# Mutating a minibinder against a HicB family antitoxin

The target was a type II toxin-antitoxin system HicB family antitoxin.

Target sequence: MKTVAIVEMWDDKTISVYVPEFDGFNLNGQGKSVDEAKRSLHECIDDYITMLKEQGNEVPGELKNVEFEYKYDIASFFDNFKFISVSTFAKYAGINPSLMRQYKQRIAFASEAQKAKIEEAIHRAAREMLAVQL

Starting minibinder: MEERMSLLVTVRDLDGASRLGRELLKRRFRRRARRLGYDDVVIEESPDTMILAVPSRPSPAEIRALARVAQQFARSTRRRRVRLDVRVLAA

The two are predicted to dock like this:
């Protein structure tokens, strides 16, 4: 069974990943990219394992064998581009407006497939904006 | 003007923080401080609070780097259960 990890971007463009529900351990990572943040998360696990061994403690199987399902914080996009209407952008991206509001409120987090769809829409909008002549 | 300053990062999370998570936070703070050139750190821990500090005045970039260690810890617990206060204290 895979454990949910949430990927987000901070104001300074740091990519952060955290694991909201993992008993006994606070698991996190960060970096300049999603891949770097994921590697940092595994370094966090390695640090825990090292500490447990130094203490003479057993390493729990759930820590050694953890696999992550990554979900994405979309709210940070809207936080950084306040001029974009959530409902209007949802329609533009082909995402249910109710679901996009849940992303904005951090009630839900996007799957890989939905993140890709949103990211494509962001890039398409950016290309269209660049083509505008006034 | 010579001030001895501590970076004060307060972490409060009695329900969301594991004992091992607190130990890892301290280990990582020491490691980050060492990489920034600090020979030592000040760590004070009580049942509901951890204070993480360096013994001399950090630059703004160093404050962000040191505080980020604790910010990562806060994000690794349930949202809104861990608060970070960053204070610069004259010693």
């Amino acid at each position: 069974m895979k454990t949910v990890a949430i990927v987000e971007m901070w104001d300074d463009k740091t990519i952060s990943v955290y694991v909201p529900e993992f008993d006994g351990f606070n698991l996190n990572g960060q970096g300049k990219s999603v891949d770097e943040a994921k590697r940092s998360l595994h370094e966090c696990i390695d640090d825990y394992i090292t500490m447990l061994k130094e203490q003479g403690n057993e390493v729990p199987g759930e820590l050694k064998n953890v696999e992550f399902e990554y979900k994405y914080d979309i709210a940070s996009f809207f936080d950084n581009f306040k001029f974009i209407s959530v409902s209007t952008f949802a329609k533009y991206a082909g995402i249910n407006p109710s679901l996009m509001r849940q992303y904005k409120q951090r009630i839900a987090f996007a799957s890989e497939a939905q993140k890709a769809k949103i990211e494509e829409a962001i890039h398409r909008a950016a290309r269209e904006m660049l083509a505008v002549q006034l | 003007m010579e001030e001895r300053m501590s970076l004060l990062v307060t972490v409060r999370d009695l329900d969301g923080a594991s004992r091992l998570g607190r130990e890892l936070l301290k280990r990582r703070f020491r490691r980050r401080a060492r990489r920034l050139g600090y020979d030592d750190v000040v760590i004070e821990e009580s049942p509901d609070t951890m204070i993480l500090a360096v013994p001399s005045r950090p630059s703004p970039a160093e404050i962000r780097a040191l505080a980020r260690v604790a910010q990562q810890f806060a994000r690794s617990t349930r949202r809104r259960r861990v608060r970070l206060d960053v204070r610069v204290l004259a010693a």

All structures and binding outcomes here are computed predictions, and none was measured in an assay.

Step 1. Mutating Gly21 to Asp, in the binder's first helix, was expected to enhance affinity. Glycine had only grazed the target's Asn26 and Tyr48, whereas aspartate hydrogen-bonded to Tyr48, probably by giving its hydroxyl an acceptor. Nearby, binder Arg31 gained a salt bridge to target Glu43. This variant became the parent, the design on which further mutations were made.

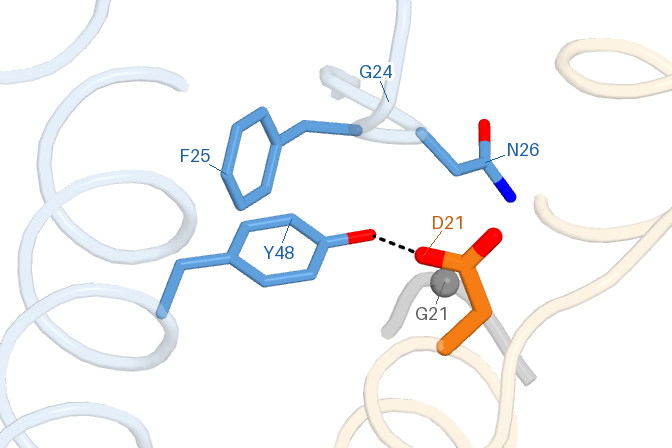
Gly21 to Asp, with the old side chain in gray, the new one in orange, and target Gly24, Phe25, Asn26 and Tyr48 in blue. Throughout, dashed lines are the polar contacts of just the one model drawn; only those that persist from model to model count as bonds in the text.

Step 2. Thr77 to Ala, in the second helix, ranked higher and was carried forward. Either side chain only brushed target Asn26, so local contacts did not explain the gain. The smaller residue may have let the helix settle, since binder Phe73 gained a backbone hydrogen bond to Asn26 and binder Arg79 reached the target's Glu8 and Tyr18.

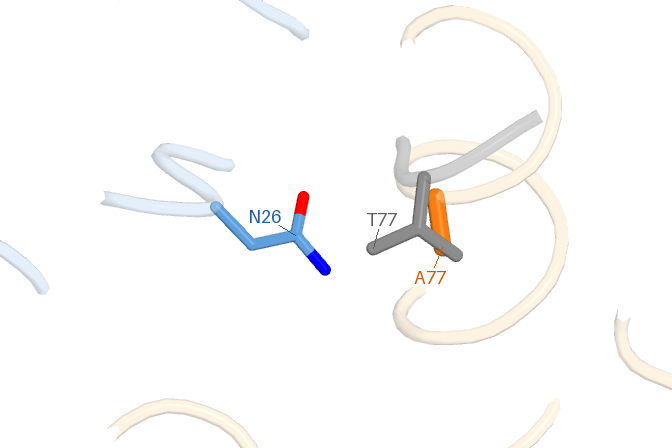
Thr77 to Ala, shown with target Asn26.

Step 3. Changing Phe73 to Val in the second helix was expected to reduce affinity. The backbone hydrogen bond to target Asn26 survived, although binder Arg28 stopped packing against target Cys44. The contacts gave no clear cause; valine's smaller size and poorer fit to a helix may have mattered.

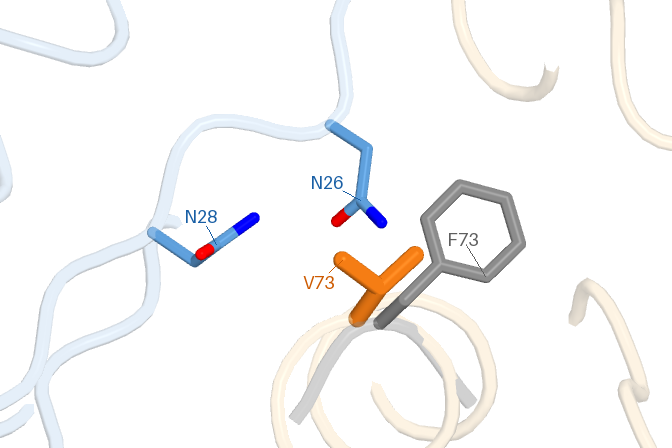
Phe73 to Val, beside target Asn26 and Asn28.

Step 4. Arg27 to Lys, Arg32 to Gly and Arg35 to Lys, all in the first helix, together ranked lower than the parent. Lys27 still lay against the target's Asp47 and Met51 but lost the salt bridge to Glu54. Lys35 lost the bridge to target Glu43, and Gly32 gave up a faint touch on target Gln30. Keeping the positive charges did not preserve the pairings, perhaps because lysine is shorter, though no single mutation could be blamed.

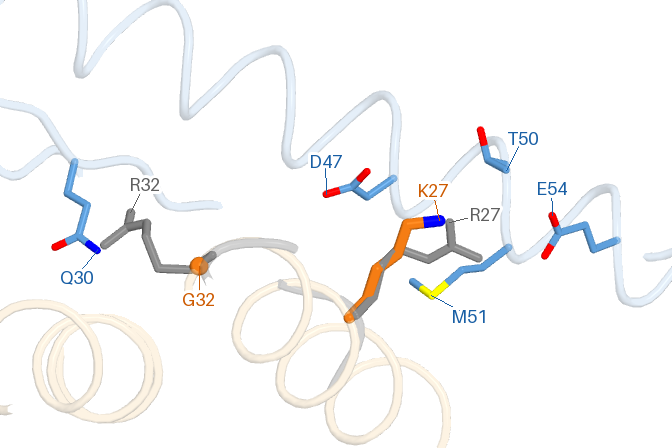
Arg27 to Lys and Arg32 to Gly, with target Gln30, Asp47, Thr50, Met51 and Glu54.

Step 5. A design combining Asp21 to Lys, Arg27 to Leu and Arg32 to Tyr was expected to reduce affinity greatly. It could not be placed reliably on the target, so its contacts were unknown. In the parent, Asp21 hydrogen-bonded to target Tyr48 and the Asn26 backbone, and Arg27 paired with target Glu54. Reversing one charge and removing the other plausibly disrupted this arrangement.

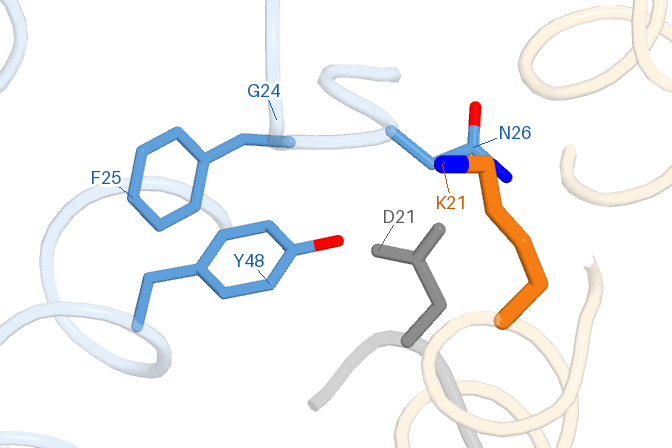
Asp21 to Lys, laid onto the parent's pose, with target Gly24, Phe25, Asn26 and Tyr48.

Step 6. With Arg32 to Asn, Gln72 to Phe and Arg79 to Ile, the ranking stayed about level, and the parent was kept. In the second helix, Gln72 had hydrogen-bonded to target Ser16 and the backbone of Val17 and Gly29; phenylalanine instead packed against Trp10, Thr14, Ile15, Ser16 and Gln30. Ile79 gave up the salt bridge to target Glu8 and rested on Tyr18 and Pro20. Asn32, like arginine, only skimmed target Gln30. New packing may have offset the lost polar bonds.

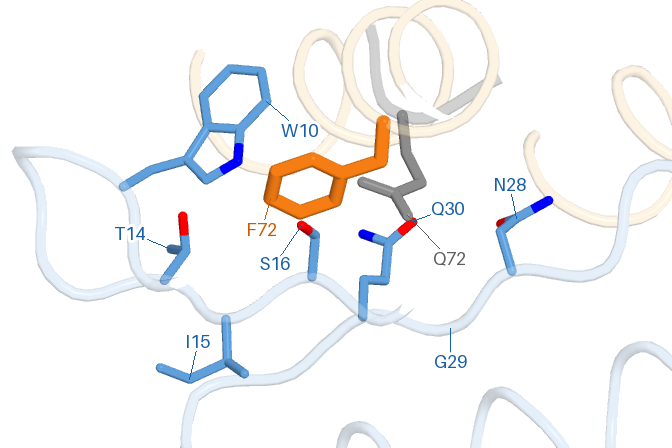
Gln72 to Phe, among target Trp10, Thr14, Ile15, Ser16, Asn28, Gly29 and Gln30.

Step 7. Arg31 to Tyr, in the first helix, ranked far lower. Arginine had formed salt bridges with Glu43 and Asp47 on the target's helix, while tyrosine found no lasting contact. Binder Arg35 also lost its bridge to Glu43. This acidic patch appeared to need a positive partner, which a neutral ring could not supply.

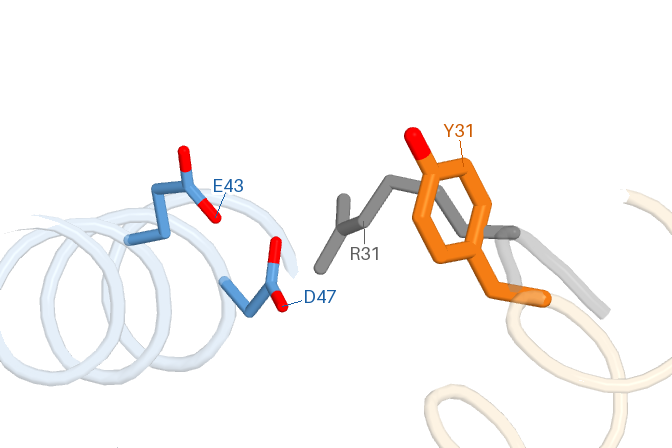
Arg31 to Tyr, shown with target Glu43 and Asp47.

Step 8. Replacing Phe73 with Arg was expected to reduce affinity sharply. Arginine formed a salt bridge with target Glu8, but it also came near the like charge of target Arg106, and the backbone hydrogen bond to target Asn26 vanished. Binder Asp21 lost its bond to the Asn26 backbone too. Repulsion and a shifted fit probably outweighed the new ion pair.

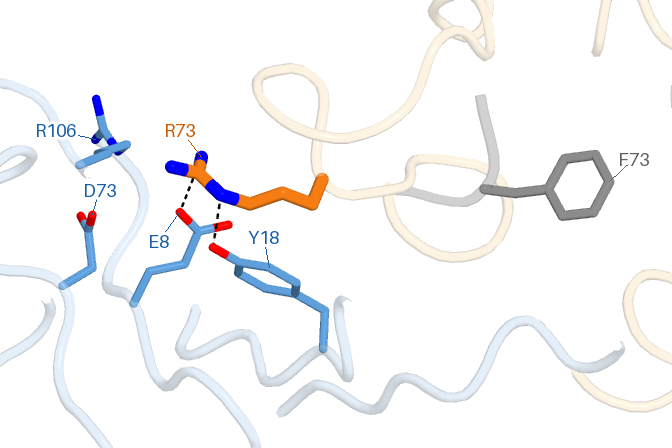
Phe73 to Arg, with the old binder laid onto the new pose, and target Glu8, Tyr18, Asp73 and Arg106.

Step 9. Leu20 to Ser, in the first helix, ranked far below the parent. Leucine had nestled among the target's Phe25, Tyr48, Met51 and Leu52, but serine reached only Tyr48. A small polar side chain presumably left this hydrophobic pocket underfilled.

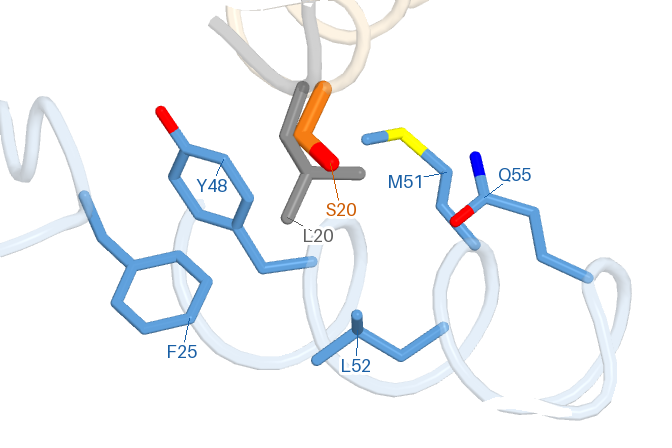
Leu20 to Ser, with target Phe25, Tyr48, Met51, Leu52 and Gln55.

Step 10. Together, Arg28 to Ile, Arg31 to Glu and Arg64 to Tyr were expected to reduce affinity greatly. No dependable complex emerged. In the parent, Arg28 hydrogen-bonded to target Asn28 and Ser40, which isoleucine's side chain cannot do, while Arg64 had no regular contact. Glu31 would have faced the target's acidic Glu43 and Asp47, a likely source of repulsion, though its effect was not isolated.

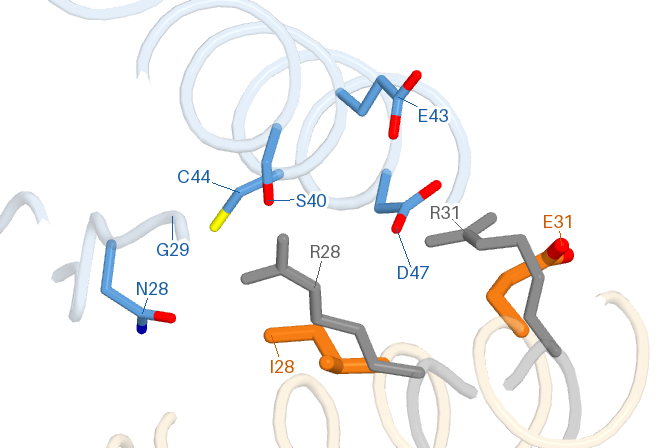
Arg28 to Ile and Arg31 to Glu, with target Asn28, Gly29, Ser40, Glu43, Cys44 and Asp47.

Step 11. The variant carrying Arg27 to Lys, Arg32 to His and Arg75 to Asn ranked lower. Lys27 again missed target Glu54, and this time also left Met51. In the second helix, Arg75 had paired with target Glu8 and leaned on Trp10, whereas asparagine merely grazed Trp10. His32 remained marginal at target Gln30. Either lost salt bridge could have contributed.

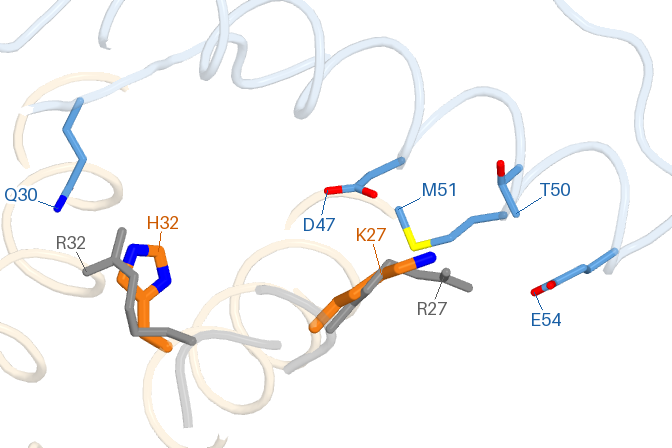
Arg27 to Lys and Arg32 to His, with target Gln30, Asp47, Thr50, Met51 and Glu54.

Step 12. Arg28 to Tyr, Arg31 to His and Arg32 to Gln jointly ranked far lower. The binder's placement was too uncertain to read new contacts. Mostly uncharged histidine was probably a poor substitute for Arg31 at target Glu43 and Asp47, and tyrosine may have fitted badly where Arg28 had bonded to target Asn28 and Ser40.

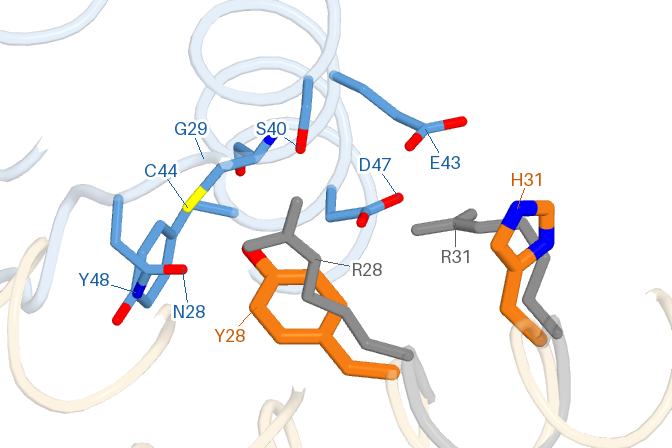
Arg28 to Tyr and Arg31 to His, laid onto the parent's pose, with target Asn28, Ser40, Glu43, Asp47 and their neighbors.

Step 13. Combining Leu20 to Val, Arg28 to Tyr and Arg32 to Thr was expected to reduce affinity steeply. Again, no trustworthy binding arrangement was found. Valine may have been too short for the pocket by target Phe25 and Leu52. Tyr28 had also appeared in step 12, but it was never tested alone, so its share remained uncertain.

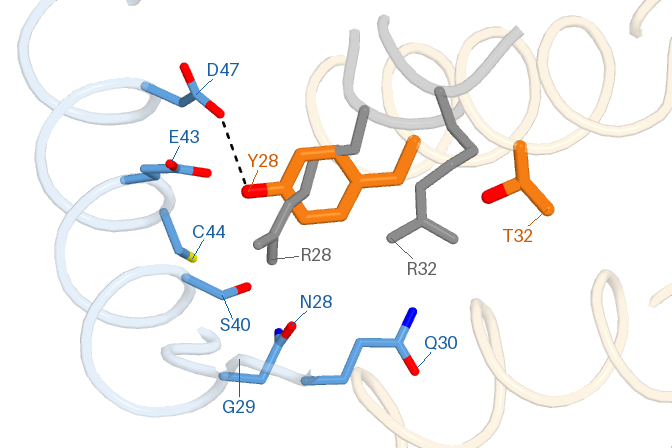
Arg28 to Tyr and Arg32 to Thr, with target Asn28, Gly29, Gln30, Ser40, Glu43, Cys44 and Asp47.

Step 14. On its own, Arg28 to Asn ranked lower. Arginine's hydrogen bonds to the target's Asn28 and Ser40 disappeared, along with its packing on Cys44, leaving only a faint touch on Asp47. Asparagine can form hydrogen bonds, but it seemed too short to reach these partners.

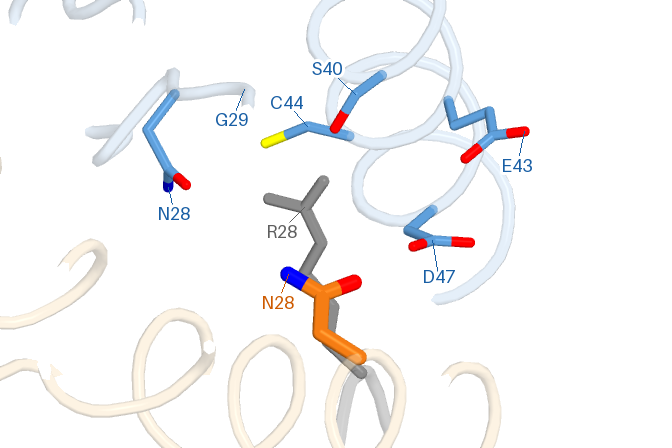
Arg28 to Asn, with target Asn28, Gly29, Ser40, Glu43, Cys44 and Asp47.

Step 15. Leu20 to Phe, Glu23 to Asp and Arg27 to Asn, made together in the first helix, were expected to reduce affinity greatly. Phenylalanine kept the target's Tyr48 and Leu52 but lost Phe25 and Met51, hinting that this pocket depends on shape as well as hydrophobicity. Asp23 packed more closely on Met51 than glutamate had, while Asn27 lost target Asp47 and Glu54 and scarcely met Met51. The individual effects could not be separated.

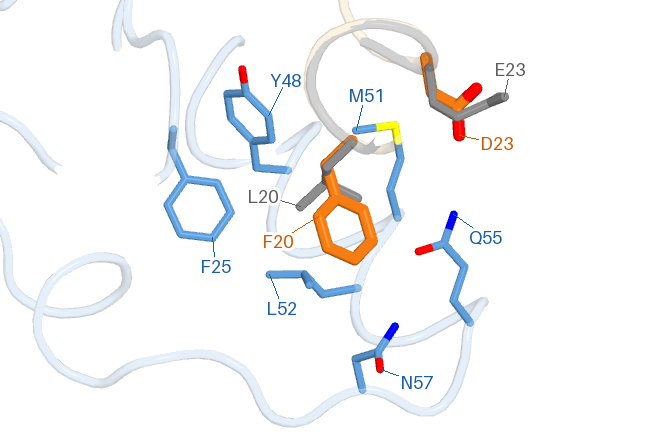
Leu20 to Phe and Glu23 to Asp, with target Phe25, Tyr48, Met51, Leu52, Gln55 and Asn57.

Step 16. Mutating Arg32 to Glu ranked lower. Only a glancing contact with target Gln30 was lost directly, but binder Arg35 also lost its salt bridge to target Glu43. The added negative charge may have distracted neighboring arginines or been unwelcome near the acidic target surface.

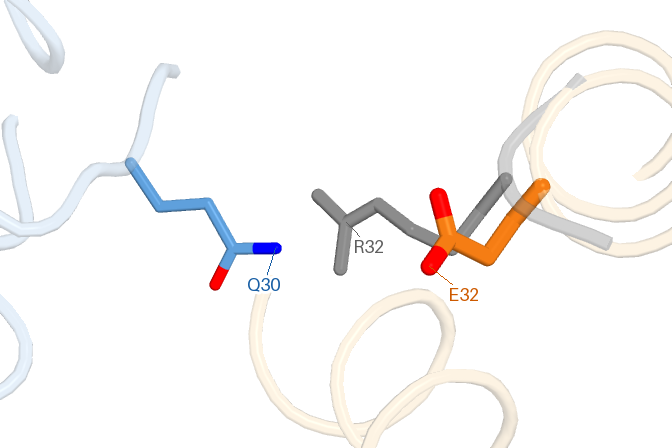
Arg32 to Glu, shown with target Gln30.

Step 17. Ala17 to Val, Arg28 to Gln and Arg75 to Lys were together expected to enhance affinity, and this variant became the parent. Loop residue 17 had no persistent target contact before or after. Gln28 gave up target Ser40 and Cys44 but kept a hydrogen bond to target Asn28, which the shorter asparagine had missed. Lys75 preserved the salt bridge to target Glu8 and the packing on Trp10, adding packing against Glu8. Binder Phe73 and Ala77 also gained contacts with target Asn26. No one mutation could be credited.

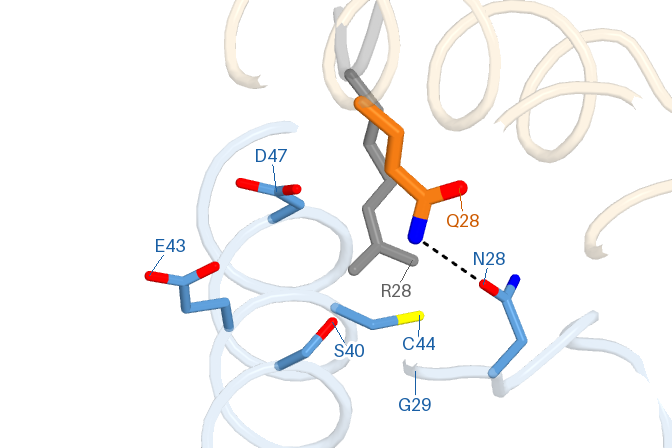
Arg28 to Gln, with target Asn28, Gly29, Ser40, Glu43, Cys44 and Asp47.

Step 18. Arg31 to Tyr, repeated on the new parent, ranked far lower. As in step 7, the salt bridges to target Glu43 and Asp47 disappeared, tyrosine held no stable contact, and binder Arg35 let go of Glu43. The same result in a second background strengthened the case for a positive charge here.

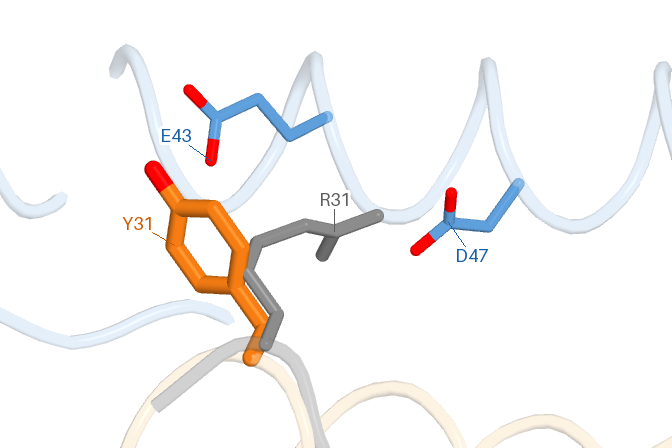
Arg31 to Tyr in the new parent, with target Glu43 and Asp47.

The best design was the one from step 17, which ranked far higher than the start and had a confidently predicted interface. It carried Ala17 to Val, Gly21 to Asp, Arg28 to Gln, Arg75 to Lys and Thr77 to Ala.

Final sequence: MEERMSLLVTVRDLDGVSRLDRELLKRQFRRRARRLGYDDVVIEESPDTMILAVPSRPSPAEIRALARVAQQFAKSARRRRVRLDVRVLAA

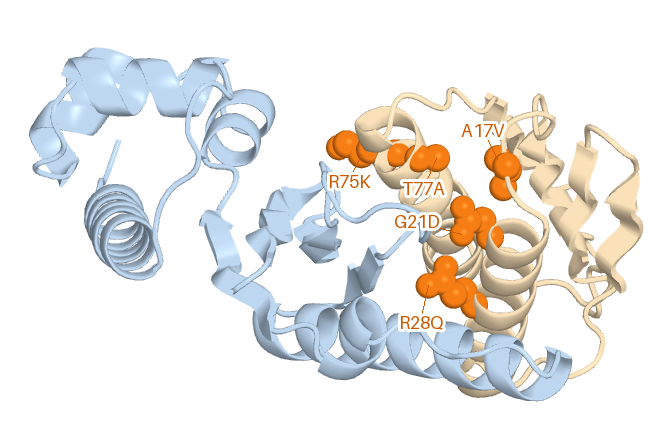
The whole final complex, with the target in pale blue, the binder in pale orange and the side chains that differ from the start as orange spheres.

On the binder's first helix, the predictions favored leucine at 20 for the target's pocket of Phe25, Tyr48, Met51 and Leu52, flanked by binder Leu24, and aspartate at 21 for target Tyr48 and Asn26. They favored arginine at 31 for target Glu43 and Asp47 and, less directly, arginines at 27 and 35 for Glu54 and Glu43. Position 28 appeared to need a polar side chain long enough to reach target Asn28, such as glutamine or arginine.

On the second helix, they favored phenylalanine at 73 and alanine at 77 beside target Asn26, with lysine or arginine at 75 for target Glu8 and Trp10. Binder Arg68 and Gln71 also covered Trp10 but were never varied, while positions 72 and 79 tolerated hydrophobic replacements in one combined variant. The predictions argued against a small polar residue at 20, asparagine at 28, loss of the positive charge at 31, glutamate at 32, and valine or especially arginine at 73.